# Substitutions in a minibinder against ribosomal protein mL53

The starting design is a helical minibinder of 63 residues, and the prediction cannot settle on how it sits against its target, large ribosomal subunit protein mL53 from Lipomycetaceae. All structures and rankings here come from computed interfaces, with no experiment behind them.

Target sequence: MMTKYFTSAIVRFDPLSQRKTARIFLARIPPTTRNLIKIRTEFLGKSSTDKPLISVTFRDGKTIDIDPSKESIGDVIERLDRHSRALHLQEQMNS

Starting design: SDEEEARDLLDEIRFWEFLIDMLETMRRNGEGSNSPDFRRTMAVSKIWLPIAKAKMKKVAARQ

Folding the sequences together gives this model.
């Protein structure tokens, strides 16, 4: 997962859920970039009516919102990496 | 396979370590550290992290 271009992430999830997508997303943030990304976590309890969410904001201000209860971690990474590759290409063209 | 199991365990270990660090920071700052959800999440994290580490140790010993 290419995290260089992430500026912030909101992760709303139940850490005890059988669906692992949000947990693996957080696990895959490298320690080298973890302090560079503003990460906000929101725990869903048993009585919560909020939906699960992964919301990533990139350096260009684009935000991608994902429902981690409906998507696998592989699909999530592919969607995020697609935008990171576009920003990487722009960065190379501007250097 | 052992490679897939090792990757899954590494993801689990990194997740629980991240979560414990975040929860301890919240406790230090006084941010909701007395809620039932906070206590439940902290307790589960402290149970599963050593289990995942022990499983990873077994996987490594098979090589």
């Amino acid at each position: 997962m290419m995290t260089k271009y992430f500026t912030s992430a909101i992760v709303r999830f139940d850490p005890l859920s059988q669906r692992k997508t949000a947990r693996i997303f957080l696990a895959r943030i490298p320690p080298t970039t973890r302090n560079l990304i503003k990460i906000r976590t929101e725990f869903l309890g048993k009585s919560s009516t909020d939906k699960p969410l992964i919301s990533v904001t990139f350096r260009d201000g684009k935000t991608i919102d994902i429902d981690p209860s409906k998507e696998s971690i592989g699909d999530v990474i592919e969607r995020l990496d697609r935008h990171s590759r576009a920003l990487h290409l722009q960065e190379q063209m501007n250097s | 396979s052992d490679e897939e199991e090792a990757r899954d365990l590494l993801d689990e270990i990194r997740f629980w370590e991240f979560l414990i660090d975040m929860l301890e920071t919240m406790r230090r700052n006084g941010e909701g550290s007395n809620s039932p959800d906070f206590r439940r999440t902290m307790a589960v994290s402290k149970i599963w992290l050593p289990i995942a580490k022990a499983k990873m140790k077994k996987v490594a010993a098979r090589q």

Each mutant is made from, and compared with, the parent sequence, meaning the best design so far. Residues belong to the binder unless marked as the target's.

1. What does F18→Y + R40→K do to the starting design? The mutant ranks about level with it and is not adopted. Both substitutions are conservative, keeping an aromatic ring in helix 1 and a positive charge in helix 2. Neither design is placed reliably on the target, so there are no contacts to compare.

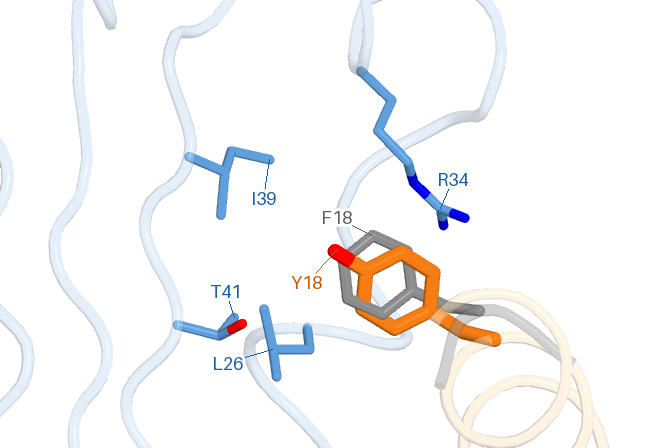
F18→Y with target L26, R34, I39 and T41; close-ups show the old side chain in gray, the new one in orange and target residues in blue. Here and below, any dashes link polar atoms that lie close in one sampled model; only those that persist from model to model count as bonds in the text.

2. How does L23→V, in helix 1, fare? It makes little difference, and L23 stays. Valine is shorter than leucine and less favorable in a helix, though still hydrophobic. The binder's position remains uncertain with either residue.

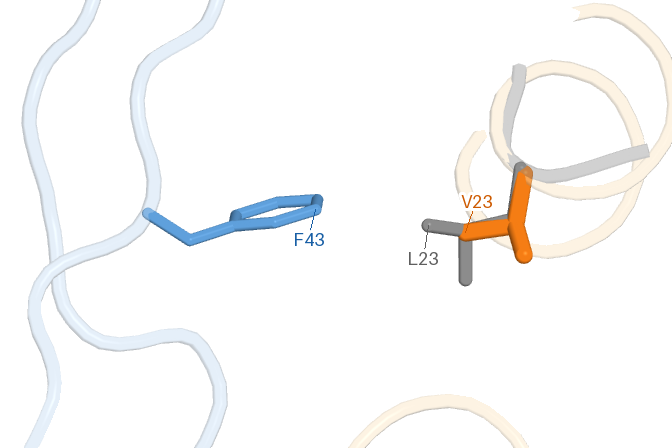
L23→V with target F43.

3. What is the effect of D11→W? This mutant scores below the parent sequence. A small acidic side chain in helix 1 becomes a large aromatic one, so either lost charge or added bulk could be responsible, but there is no dependable pose to check.

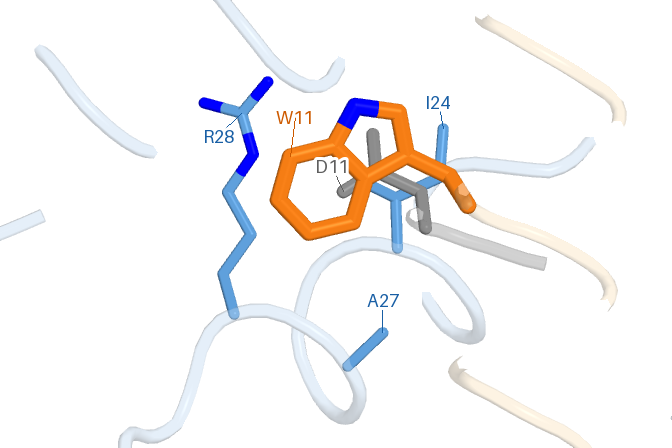
D11→W with target I24, A27 and R28.

4. Where does F18→S rank? It ranks lower, and phenylalanine is kept. Serine offers a small hydroxyl in place of a broad hydrophobic ring. Losing that surface is a plausible cost, although the docking is too uncertain to confirm it.

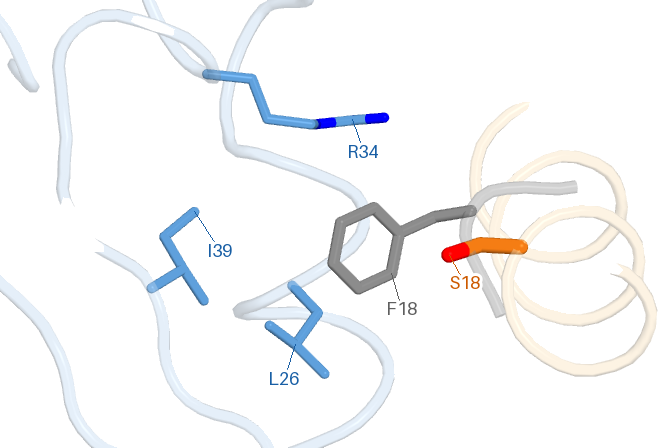
F18→S with target L26, R34 and I39.

5. Is D11→I + R14→Y expected to help or hurt? The pair is expected to hurt and is dropped. It removes opposite charges about a turn apart on helix 1. With no reliable placement before or after, and both substitutions made together, the cause stays open.

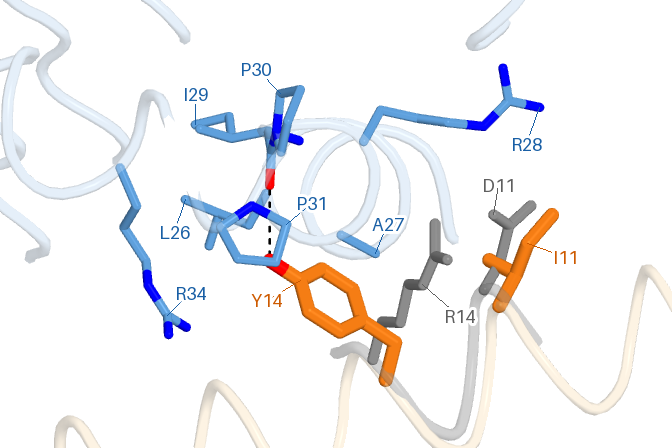
D11→I + R14→Y with target residues including A27, R28 and R34.

6. What about F18→Q? It scores below the parent sequence, again without a settled pose. Glutamine is longer than serine but also polar. Since both rank lower while the tyrosine-containing mutant holds level, position 18 may prefer an aromatic ring.

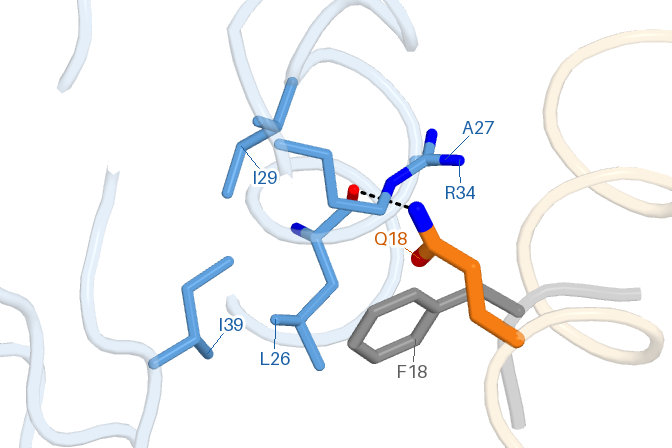
F18→Q with target L26, A27, I29, R34 and I39.

7. How does W48→R, in helix 2, compare? It ranks higher and becomes the parent sequence. The binder now takes a defined position, yet R48 makes no consistent contact with the target, so direct contacts do not explain the gain. One possibility is that a flexible, charged side chain suits an exposed site better than tryptophan does.

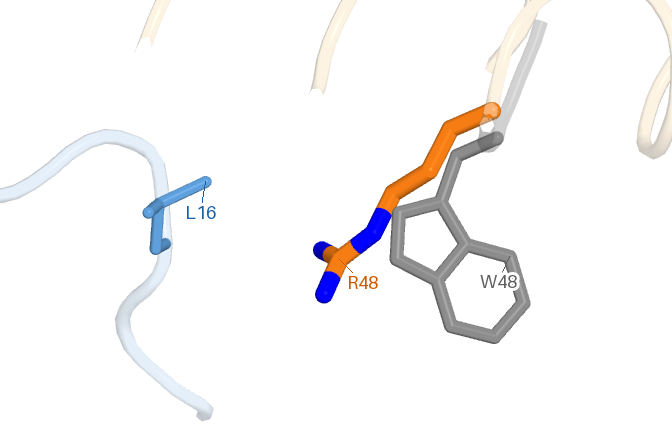
W48→R with target L16.

8. What follows from L19→P? The mutant ranks far lower. L19 rests against target F43 in the parent sequence, whereas with proline the binder can no longer be placed reliably. Proline lacks the backbone NH needed for helical hydrogen bonding, so it probably distorts helix 1 besides removing the leucine contact.

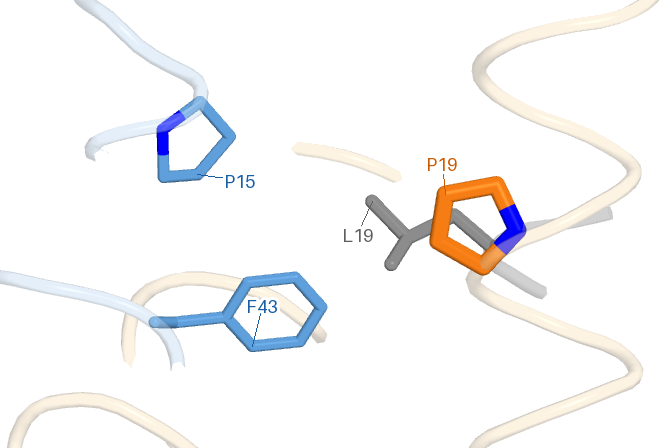
L19→P with target P15 and F43.

9. Does R14→V move the ranking? Hardly at all, so R14 remains. Arginine and valine both lie against target A27. This suggests that the contact depends on nonpolar carbon atoms, which either side chain supplies, more than on charge.

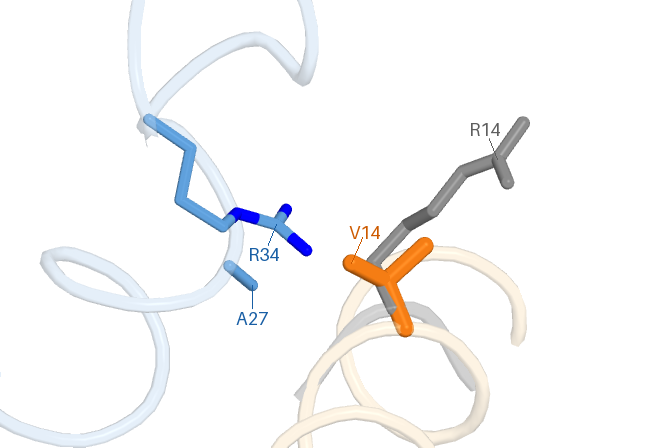
R14→V with target A27 and R34.

10. What happens with D11→W + F18→W? The mutant scores far below the parent sequence. Beforehand, D11 forms a salt bridge with target R28, and F18 nestles against target L26 and R34. Afterward, no clear pose remains. D11→W already ranks lower alone in mutant 3, so the effect of the larger ring at position 18 cannot be separated out.

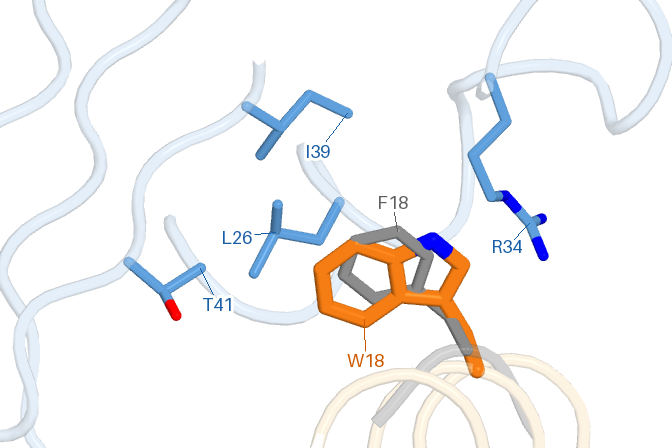
F18→W with target L26, R34, I39 and T41.

11. How does D37→L, in helix 2, turn out? It is expected to help and is carried forward. Aspartate only grazes target G45, while leucine reaches target F43, and binder T41 now meets that ring too. The likely benefit is more nonpolar cover for an aromatic side chain that a carboxylate suits poorly.

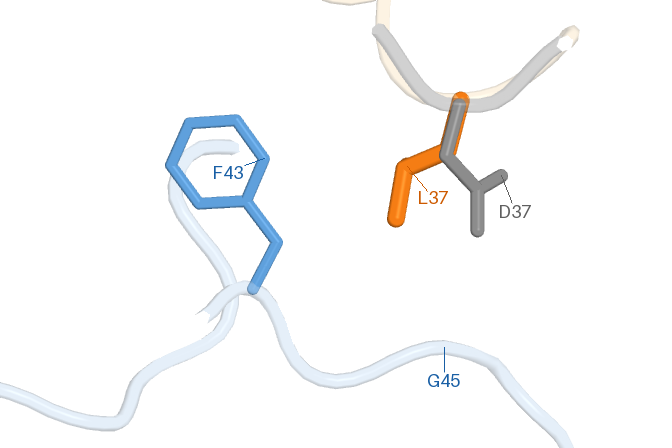
D37→L with target F43 and G45.

12. What does T41→I do, one turn farther along the binder's helix 2? The mutant ranks far higher and becomes the parent sequence. Both side chains contact target P15 and F43, but isoleucine is larger and has no hydroxyl, so it probably fits these hydrophobic partners better. L37 also settles against target G45, and the gain comes despite R40 approaching the similarly charged target K46.

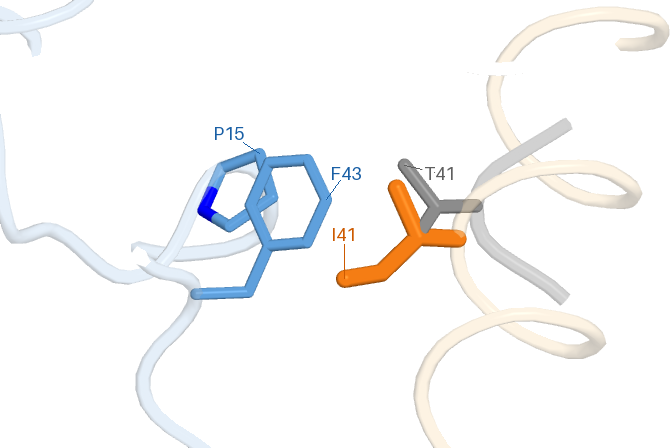
Binder T41→I with target P15 and F43.

13. Where does D11→Q leave the design? It scores far below the parent sequence, and D11 stays. The salt bridge to target R28 becomes a hydrogen bond from a neutral amide. Because this substitution stands alone and keeps a polar contact, it suggests that the negative charge itself matters.

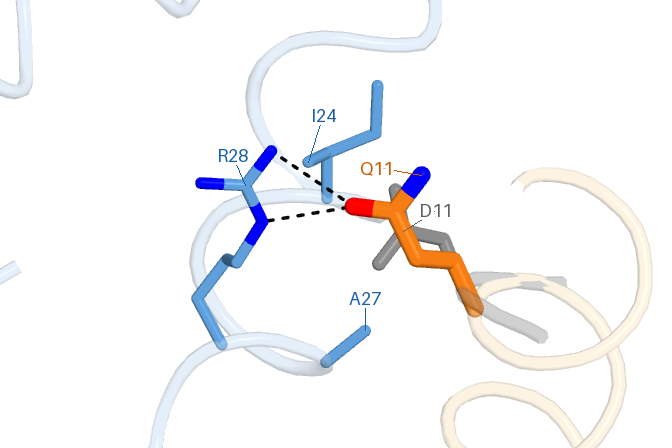
D11→Q with target I24, A27 and R28.

14. What comes of D11→A + F18→L? Together they are expected to hurt greatly. Alanine gives up the salt bridge to target R28 and only brushes target A27, while leucine keeps target L26 and R34 but loses target I39. Elsewhere, R14 leaves target A27 and F15 leaves target L26, although W16 gains target L16. The missing charge is a likely contributor, but leucine's share is unknown.

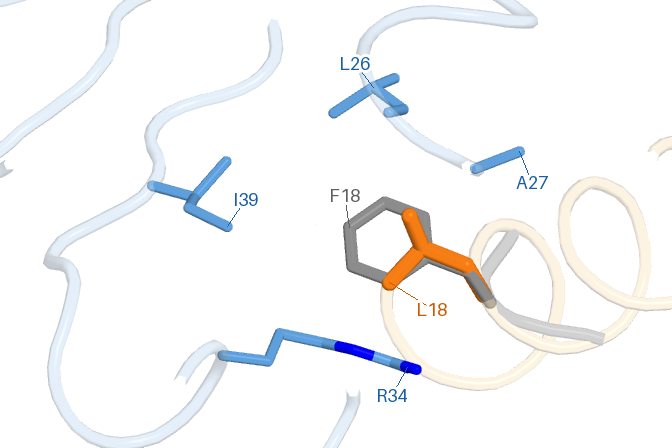
F18→L with target L26, A27, R34 and I39.

15. How does D11→Y + E24→K rank? Far lower, so neither is kept. Tyrosine lies against target A27 and R28 and hydrogen-bonds to the latter, but the salt bridge disappears, as does the contact of R14 with target A27. Position 24, in helix 1, has no lasting target contact either way. Added packing seems unable to replace the charge at 11, though the charge reversal at 24 may also count.

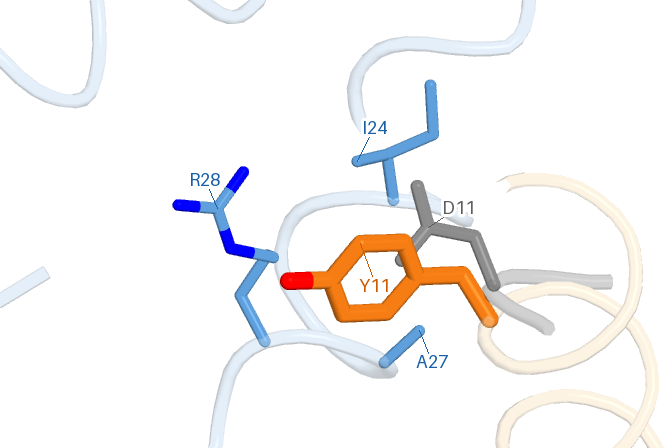
D11→Y with target I24, A27 and R28.

16. What is the result of M22→E + V44→Q? The mutant scores above the parent sequence, and both substitutions are carried forward. In helix 1, E22 only skims target T41, against which methionine sits more closely, and F18 now reaches that residue. In helix 2, Q44 keeps valine's contact with target L16. F18 may be better seated, but neither substitution can be credited alone.

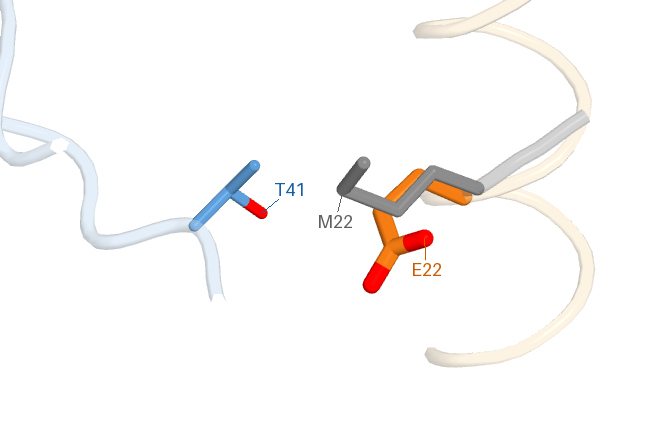
M22→E with target T41.

17. What difference does R7→L make? The ranking is essentially unchanged, and R7 stays. This helix 1 arginine lies near the positive charge of target R28, while leucine makes no regular target contact. Removing the apparent repulsion brings no clear gain, so it probably costs little.

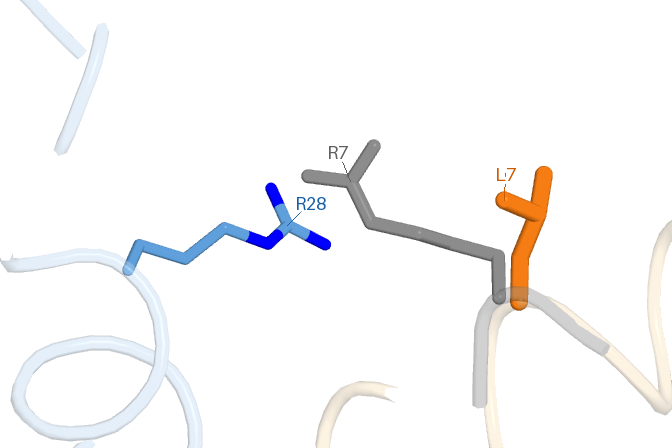
R7→L with target R28.

18. How does E22→I compare? It scores about the same and is not adopted. Isoleucine, like glutamate, makes only glancing contact with target T41, and F18 loses its contact there. Neither that F18 contact nor the charge at position 22 therefore appears essential.

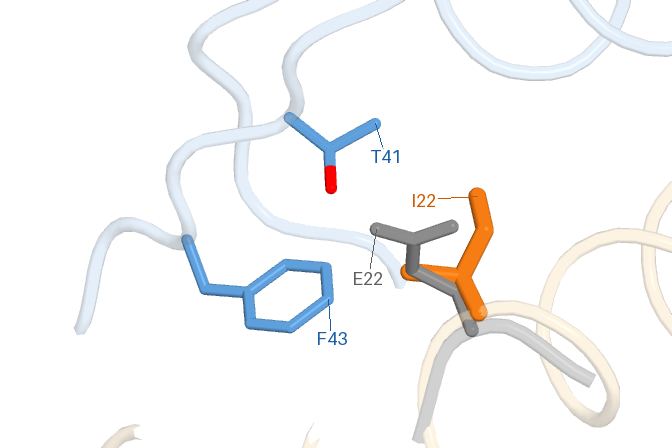
E22→I with target T41 and F43.

The best design overall is mutant 16, carrying M22→E + D37→L + T41→I + V44→Q + W48→R. It ranks far higher than the start and has a confidently predicted interface.

Final design: SDEEEARDLLDEIRFWEFLIDELETMRRNGEGSNSPLFRRIMAQSKIRLPIAKAKMKKVAARQ

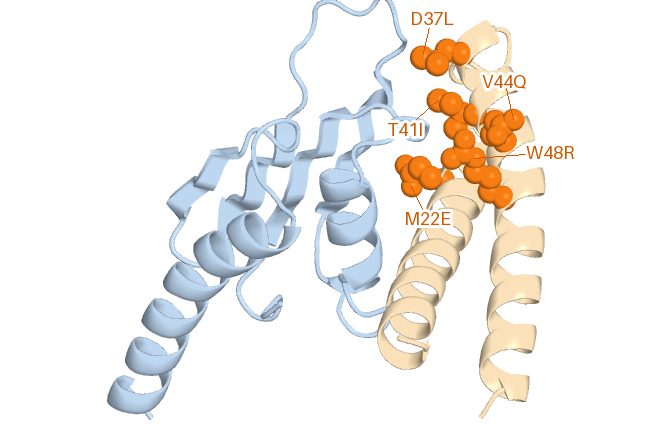
The final complex, with the target in pale blue, the binder in pale orange and side chains that differ from the start as orange spheres.

Against this target, the predictions favor hydrophobic cover for target F43 and P15. L19, L23 and M26 from helix 1 join L37 and I41 from helix 2 around the phenylalanine, with L19 and I41 also meeting the proline. Leucine at 37 and especially isoleucine at 41 rank above the polar residues they replace. Nearby, R40 and Q44 rest against target L16.

Along helix 1, the predictions favor aspartate at 11, paired with target R28, and an aromatic ring at 18, against target L26, R34, I39 and T41. F15 contacts target F13, P15, R23 and L26, although no mutant tests it. Positions 7, 14 and 22 appear more tolerant. At 48, arginine is preferred to tryptophan even though it ends up near the positive target R23. The changes to avoid are removing the negative charge at 11, replacing the ring at 18 with a polar side chain such as serine or glutamine, and putting proline into the helix at 19.